Student: An asparagine on one helix of the target, a histidine phosphatase family protein from Bacteroidota, sits where a nanobody's CDR1 and CDR3 meet. What surrounds it?

The target is: MVKDLYIVRHGQTDYNLKGIVQGSGVDASLNENGRRQAEEFFKAYGDFPFDKLYISQLKRTEESTRKFIEKGLEFEKLEGLNEISWGTREGQPFTPEENKYYHSILEKWSQGETSLPVEGGESPDQVAMRQLEAINYIMQKQDEKKVLICMHGRAMRILLAQLFNYPLSNMDIFEHSNLALYHIRHTASMFQLIKYNDKSYLNH

The starting nanobody is: DVQLVESGGGLVQPGGSLRLSCAASESISNILFLAWYRQGPGEQRELVAVIASNGGTIYADSVKGRFTISRDNAKNMVYLLMSNLRPEDTAVYYCNRLGTSPWGQGTQVTVSS

Folding the sequences together gives this model.
């Protein structure tokens, strides 16, 4: 059986614009630009024959796909698709100290310390574990051939690394942008990368 | 439709080793993810280890470096090699298609001095 996954990152929020980390502990809405990005994606894919939509429990993913839902695409929320919890760093003002902490933990993860959690939050390994349960659930749906998934930037990097059997320390090779698309295809034996961080339908 | 039957549990001293086995009723070659879970007394079932059809593995932090998941598609078997066991590893262990009903009976592992 062949199944195609169309994975997009939610549209821009003010936290994205301000450089403030937002994980599973921040339930921010799309800003004006994020709503425009969502509309541009809908113009490109609104008539595409998706069989199902999966989103995280965070409202920015629902808002990014609202028009698909309103058009009648069946959808389901999965906790496994939530962004990494940034713990005590959620929503903190952008300062040199916060930026230093953020980069220090990214550096440790890139060195292989992917079990190291953000204080009060999750590690990449913990996110990976819950994501596999969510993806396994999606993949078992035999009647869903073309699946739209809306999720989050760090979460997408972790998921893609796992599906393509890269170490999580290398997750950052999978770039992401708001409402950019990864198109991957599963055959009986493996995942294939069809489109990498495709932004061709976004006008800016 | 695939039944997964766990075995190999028992009583073991701290620091000991144990190998759990999981026999499948049908071919596992096309099963994308196979996993071990455990459930301690009064706790929720927790994911311990996953092995993908492409051979990729991931482990819970509490067992990383001590447990090894493997699969033998020719024999329709999944294994969990547990080393350096601790009292907190005491649980009923379940082999499962990564969170998919139905669940087997599990196999009890008790780590006690």
């Amino acid at each position: 059986m062949v199944k195609d996954l169309y994975i997009v990152r939610h549209g821009q929020t003010d936290y994205n614009l301000k450089g403030i980390v937002q994980g599973s502990g921040v339930d921010a809405s799309l800003n004006e630009n994020g709503r425009r990005q969502a509309e541009e994606f809908f113009k490109a894919y609104g008539d595409f024959p998706f069989d199902k939509l999966y989103i995280s429990q965070l409202k920015r993913t629902e808002e990014s796909t609202r028009k698909f839902i309103e058009k009648g695409l069946e959808f389901e929320k999965l906790e496994g698709l939530n962004e990494i919890s940034w713990g005590t760093r959620e929503g903190q003002p952008f300062t040199p100290e916060e930026n230093k902490y953020y980069h220090s933990i990214l550096e440790k993860w890139s060195q292989g310390e992917t079990s190291l959690p953000v204080e009060g939050g999750e590690s990449p390994d913990q996110v990976a574990m819950r994501q596999l349960e969510a993806i396994n659930y999606i993949m078992q749906k035999q009647d869903e051939k073309k699946v739209l998934i809306c999720m989050h930037g760090r979460a997408m990097r972790i998921l893609l690394a796992q599906l393509f059997n890269y170490p999580l320390s290398n997750m950052d090779i999978f770039e992401h942008s708001n409402l950019a698309l990864y198109h991957i295809r599963h055959t009986a034996s493996m995942f294939q990368l069809i489109k990498y961080n495709d932004k061709s339908y976004l006008n800016h | 439709d695939v039944q997964l039957v766990e075995s190999g549990g028992g009583l073991v001293q701290p620091g000991g080793s144990l190998r759990l086995s999981c026999a499948a009723s049908e071919s596992i070659s096309n099963i994308l993810f196979l996993a071990w879970y455990r459930q301690g007394p009064g706790e929720q079932r927790e994911l311990v280890a996953v092995i993908a059809s492409n051979g990729g593995t991931i482990y819970a932090d509490s067992v990383k470096g001590r447990f090894t998941i493997s699969r033998d598609n020719a024999k329709n078997m999944v294994y969990l090699l547990m080393s350096n066991l601790r009292p907190e590893d005491t649980a009923v262990y379940y082999c499962n298609r990564l969170g998919t009903s139905p669940w087997g009976q599990g196999t009890q592992v008790t780590v006690s001095s």

Tutor: That is N136, numbering each chain sequentially rather than by an antibody scheme. Its helix also presents D125, M129, L132, E133, M139 and Q140, with loops and strands alongside. All structures and binding effects here are model predictions, and experiments might disagree.

Student: The swaps are all in the nanobody, each made on the best design so far. What does N54G/G56K do?

Tutor: Computed binding goes down sharply. In CDR2, N54 rests against the target's N165, and G56 grazes it. The mutant has no reliable placement, so the cause is uncertain: glycine removes a contacting side chain, while lysine adds bulk and charge.

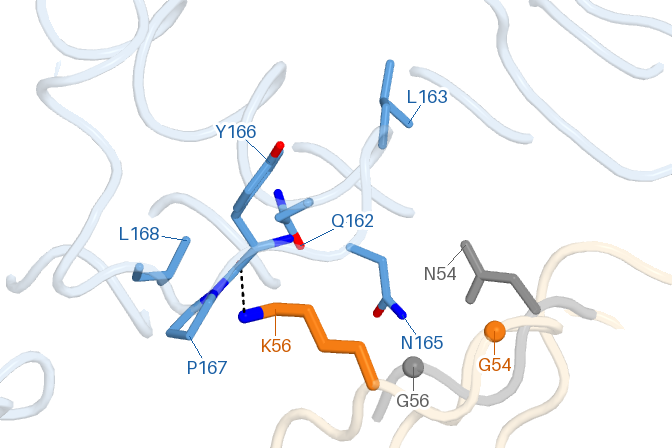
N54G/G56K near target Q162, N165 and L168, with old side chains gray, new ones orange and target residues blue. Dashes in these pictures mark polar contacts in a single prediction; some don't hold up in repeat predictions, and the text doesn't count them.

Student: What about Y59F, also in CDR2?

Tutor: It is predicted to be harmless, but no gain, so it isn't kept. Either ring only brushes the target's M129, suggesting that the tyrosine hydroxyl contributes little.

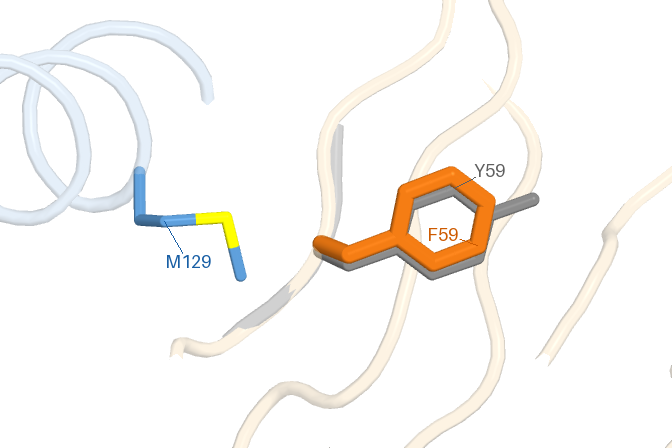
Y59F beside target M129.

Student: And R97K/T100S in CDR3?

Tutor: The mutant is far less likely to bind, by the model. R97's backbone hydrogen-bonds to the target's N136, and T100 to N136 and Q140. Both swaps look conservative, yet the complex becomes uncertain, and neither can be singled out.

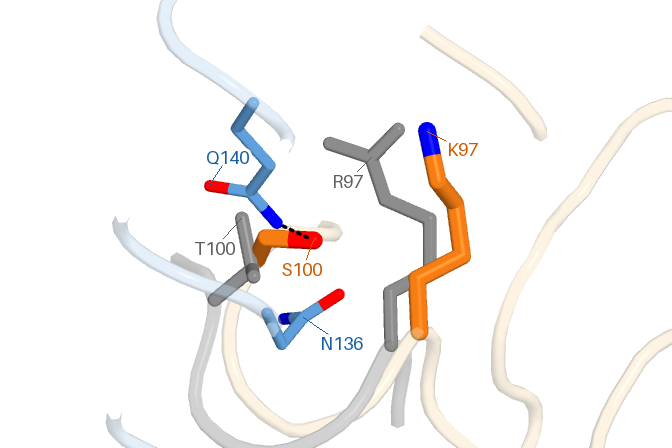
R97K/T100S near target N136 and Q140.

Student: How does N54T/Y59I fare?

Tutor: It is predicted to be very harmful. N54's contact with the target's N165 and Y59's light touch on M129 give way to no dependable arrangement. Both new side chains branch close to the backbone, which might strain CDR2.

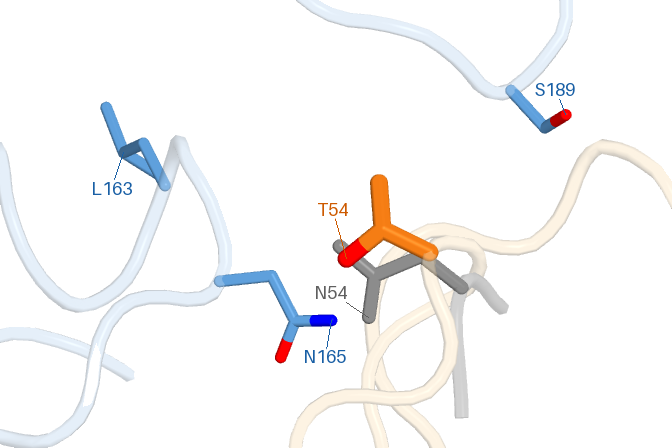
N54T near target L163, N165 and S189.

Student: And Y59W alone?

Tutor: Computed binding falls steeply, and the model cannot settle on a complex. Y59's marginal contact with the target's M129 doesn't explain that. Since phenylalanine is tolerated, the larger indole may simply not fit.

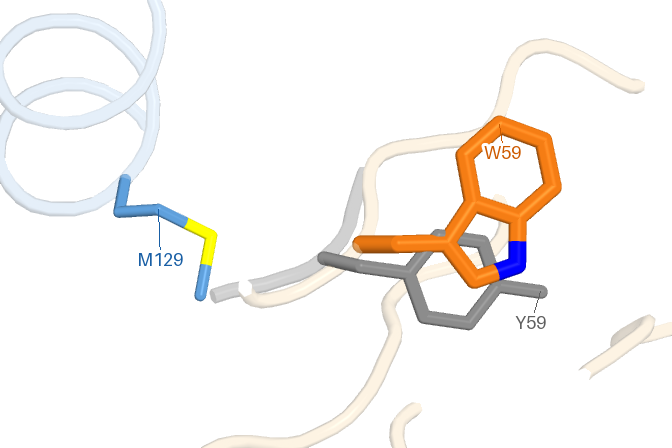
Y59W beside target M129.

Student: What happens with I58G/R97K?

Tutor: By the model, binding becomes much less likely, with no trustworthy pose. CDR2's I58 lies against the target's D125 and M129, and glycine would strip away that packing. But R97K, at a residue whose backbone bonds to N136, recurs here and could also be responsible.

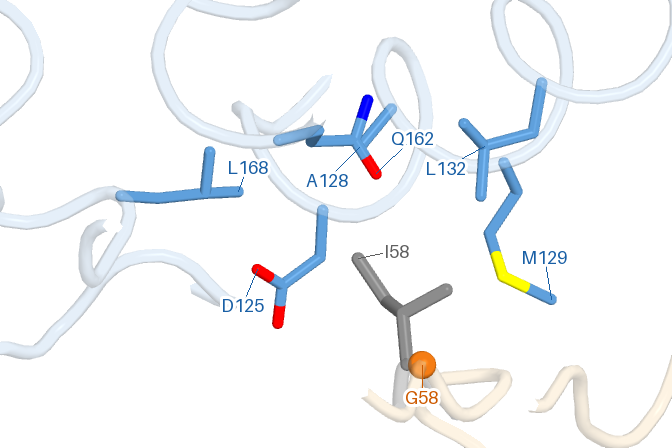
I58G, laid onto the earlier design's pose, near target D125, A128 and M129.

Student: Then L32M/N54L?

Tutor: That pair is predicted to be strongly harmful. CDR1's L32 nestles against the target's greasy M139 and F191, while N54 meets the polar N165. Methionine is floppier, and leucine lacks asparagine's hydrogen-bonding amide. Either might matter, but no clear structure emerges to tell.

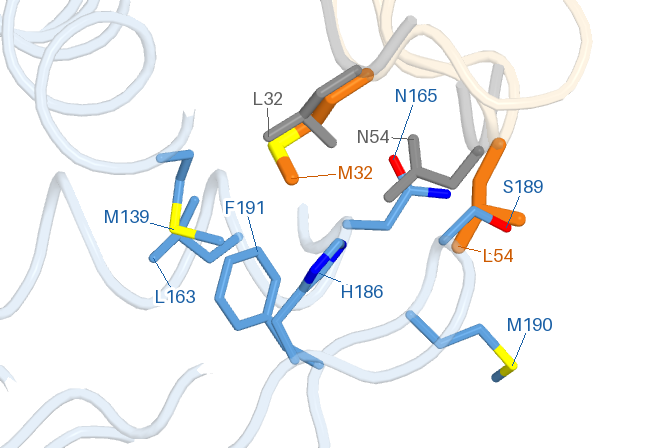
L32M/N54L near target M139, F191 and N165.

Student: What about S53Q/G56N?

Tutor: Computed binding drops a long way. These CDR2 residues start out just skimming the target, S53 at S189 and G56 at N165. The mutant can't be placed with confidence, and such faint contacts don't reveal why.

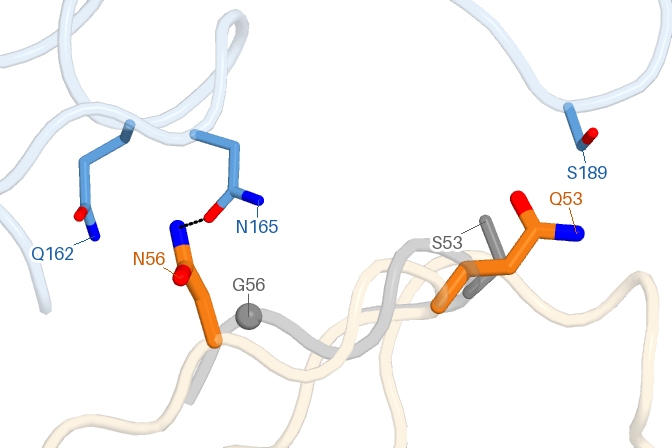
S53Q/G56N near target Q162, N165 and S189.

Student: And S53N?

Tutor: Computed binding goes up, making this the best design so far. Where serine hardly reaches the target's S189, asparagine hydrogen-bonds to that loop residue, including its backbone. The amide seems to have the right reach. Glutamine is longer still, but its mutant also carried G56N, so length isn't proven decisive.

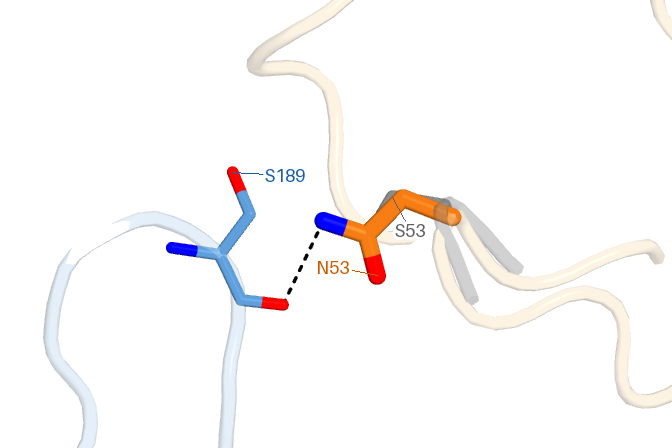
S53N beside target S189.

Student: With N53 in place, what does L98I/T100W do?

Tutor: It is predicted to be highly harmful, leaving the docking unresolved. CDR3's L98 fits against the target's L132, E133 and N136, and its backbone bonds to N136; T100 bonds to N136 and Q140. Isoleucine's different branching or tryptophan's bulk could spoil that fit.

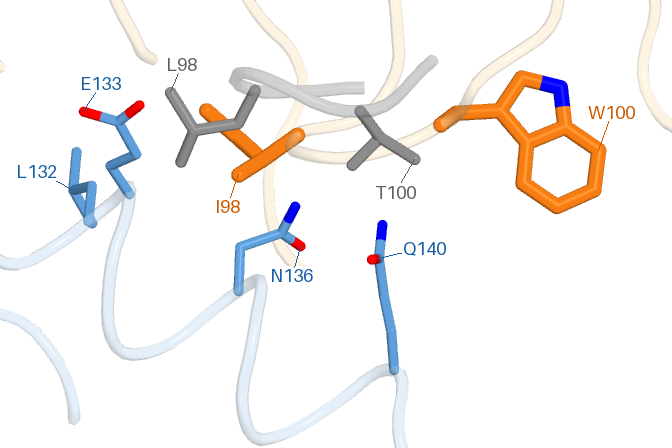
L98I/T100W near target L132, E133, N136 and Q140.

Student: And F33D/Y59I?

Tutor: This mutant is much less likely to bind, by the model, and lacks a credible pose. CDR1's F33 covers the target's L132 and N136, where a charged aspartate would be costly to bury. Still, Y59I, near M129, also appeared in an earlier losing pair and may share the blame.

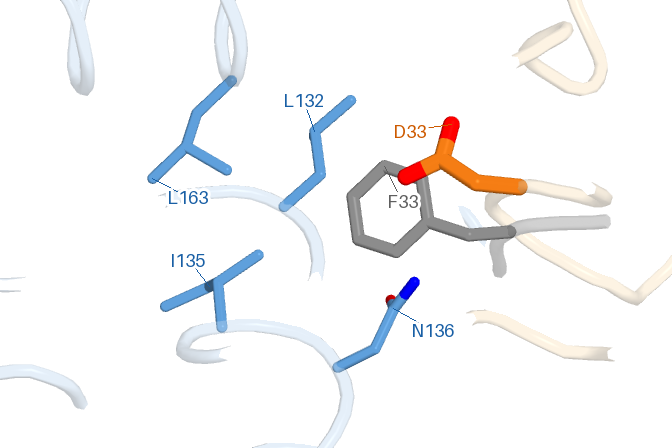
F33D near target L132, I135 and N136.

Student: How about A52M/Y59F?

Tutor: It is predicted to be helpful, and both swaps are carried forward. In CDR2, A52 has no steady target contact, whereas methionine reaches Q162 and L163. F59 still only grazes M129, and Y59F alone changed little, so the gain probably comes from methionine filling a partly hydrophobic gap.

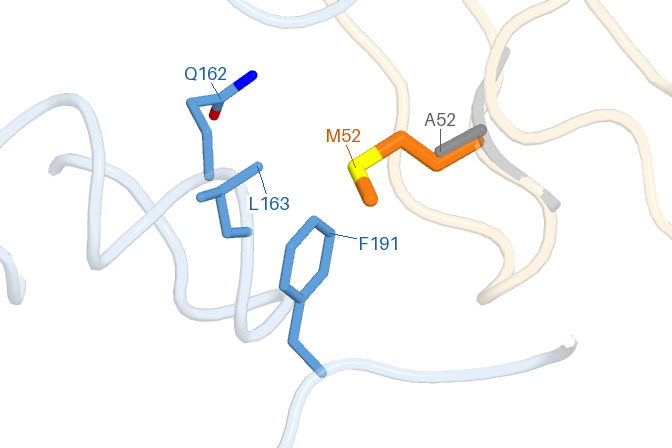
A52M near target Q162, L163 and F191.

Student: What does G56F/T100L do?

Tutor: Computed binding rises, and this becomes the best design so far. G56 only brushes the target's N165, but F56 lies against Q162, N165 and L168, with a backbone hydrogen bond to N165. L100 keeps threonine's packing against Q140 while giving up its hydrogen bonds.

Elsewhere, the binder's M52 gains contact with the target's F191, and N54 bonds to the backbone of Q162. Framework residues Y37 and L47 lose touch with E133. The ring's added surface is a plausible cause of the gain, but neither swap appears alone.

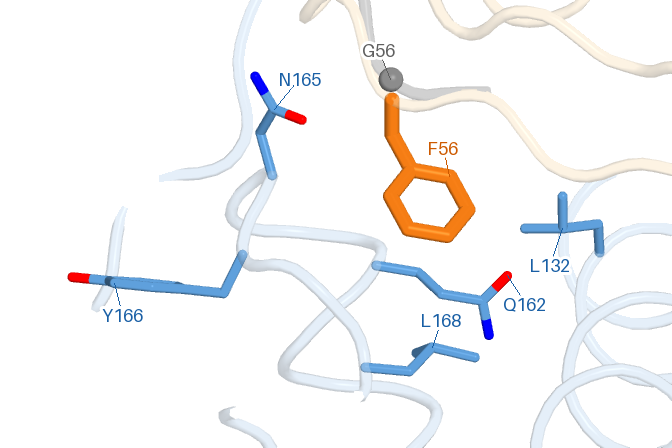
G56F near target Q162, N165 and L168.

Student: On that design, what about L98Q?

Tutor: It is predicted to be severely harmful, with no convincing complex. L98 sits against the target's L132 and N136. Glutamine could still offer the backbone bond to N136, so losing leucine's nonpolar fit is the likelier problem.

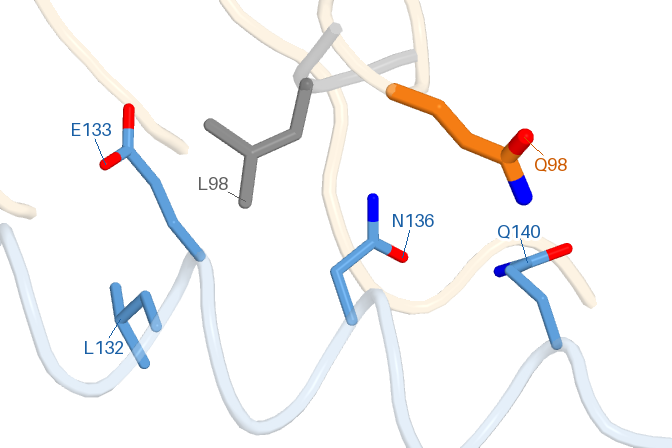
L98Q, laid onto the earlier design's pose, near target L132 and N136.

Student: And N54S/L98N?

Tutor: Computed binding plunges, and the pose becomes doubtful. N54 now hydrogen-bonds to the target's backbone at Q162 and L163, and its own backbone bonds to N165. Serine may be too short for that network, while N98 would put a polar group beside L132. Either could account for the drop.

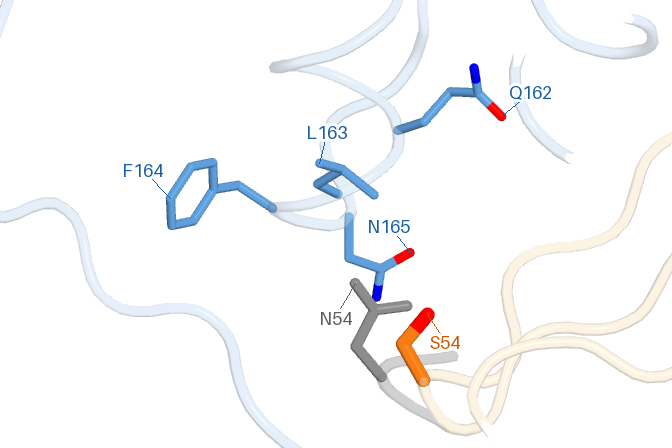
N54S near target Q162, L163 and N165.

Student: What about F33I?

Tutor: The model makes it far less likely to bind. F33 rests on the target's L132, I135 and N136, but I33 turns up against Y166, with a backbone hydrogen bond to it. The binder's M52 loses L163 and F191, and I58 loses A128. The nanobody has shifted, suggesting that hydrophobicity alone can't replace the broad, flat ring.

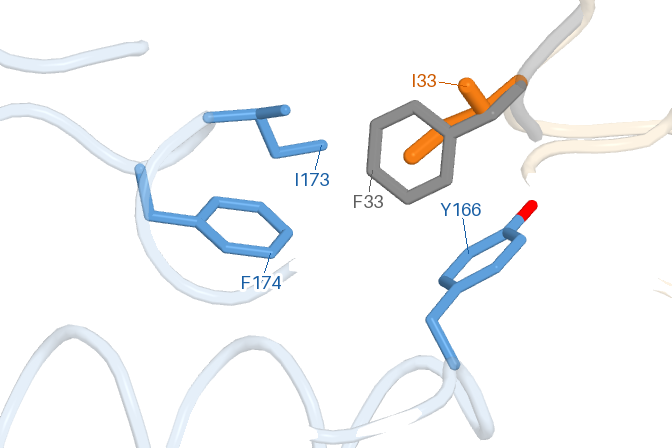
F33I, with the old binder laid onto the new pose, near target Y166, I173 and F174.

Student: And L98H?

Tutor: Computed binding goes down heavily. Leucine's contacts with the target's L132 and N136 are replaced by no well-defined interface. Histidine is flat and polar, so it probably matches this spot poorly.

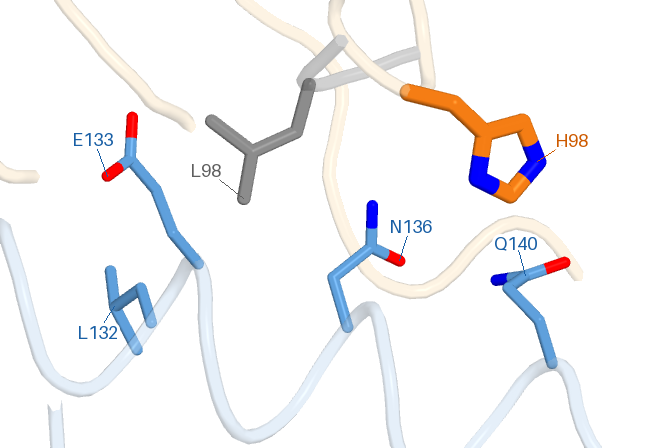
L98H, laid onto the earlier design's pose, near target L132 and N136.

Student: Which design comes out best overall?

Tutor: The one carrying A52M/S53N/G56F/Y59F/T100L. By the model it is far more likely to bind than the start, and its interface is confidently predicted.

Its sequence is: DVQLVESGGGLVQPGGSLRLSCAASESISNILFLAWYRQGPGEQRELVAVIMNNGFTIFADSVKGRFTISRDNAKNMVYLLMSNLRPEDTAVYYCNRLGLSPWGQGTQVTVSS

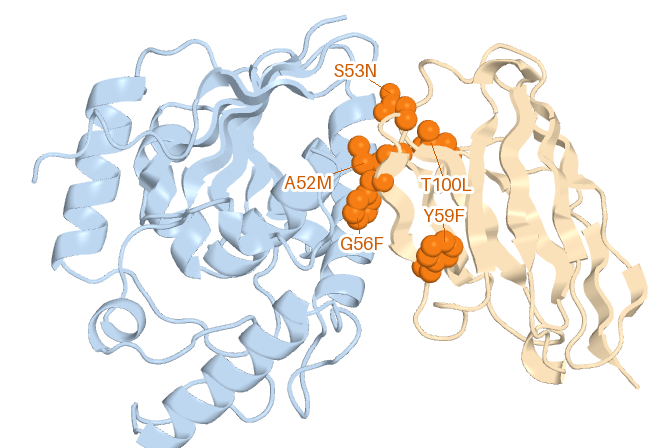
The final complex, with the target pale blue, the binder pale orange and side chains that differ from the start as orange spheres.

Student: So what does this target want from a binder?

Tutor: The predictions favor nonpolar cover for its helix: binder F33 and L98 over L132 and N136, L32 against M139 and F191, and I58 by A128 and M129. The backbones of binder residues 97 and 98 bond to N136, and framework K64 forms a salt bridge with D125. Of these, only F33 and L98 are tested singly.

In CDR2, they favor a long hydrophobic side chain at 52 for the target's L163 and F191, and asparagines at 53 and 54 to meet its backbone at S189, Q162 and L163. A ring at 56 suits the patch around N165 and L168, though its support comes jointly with leucine at 100.

They argue against polar residues at 98, replacing the ring at 33, and tryptophan at 59. Swaps at 54, R97K and Y59I also warrant caution, although they lose only in pairs.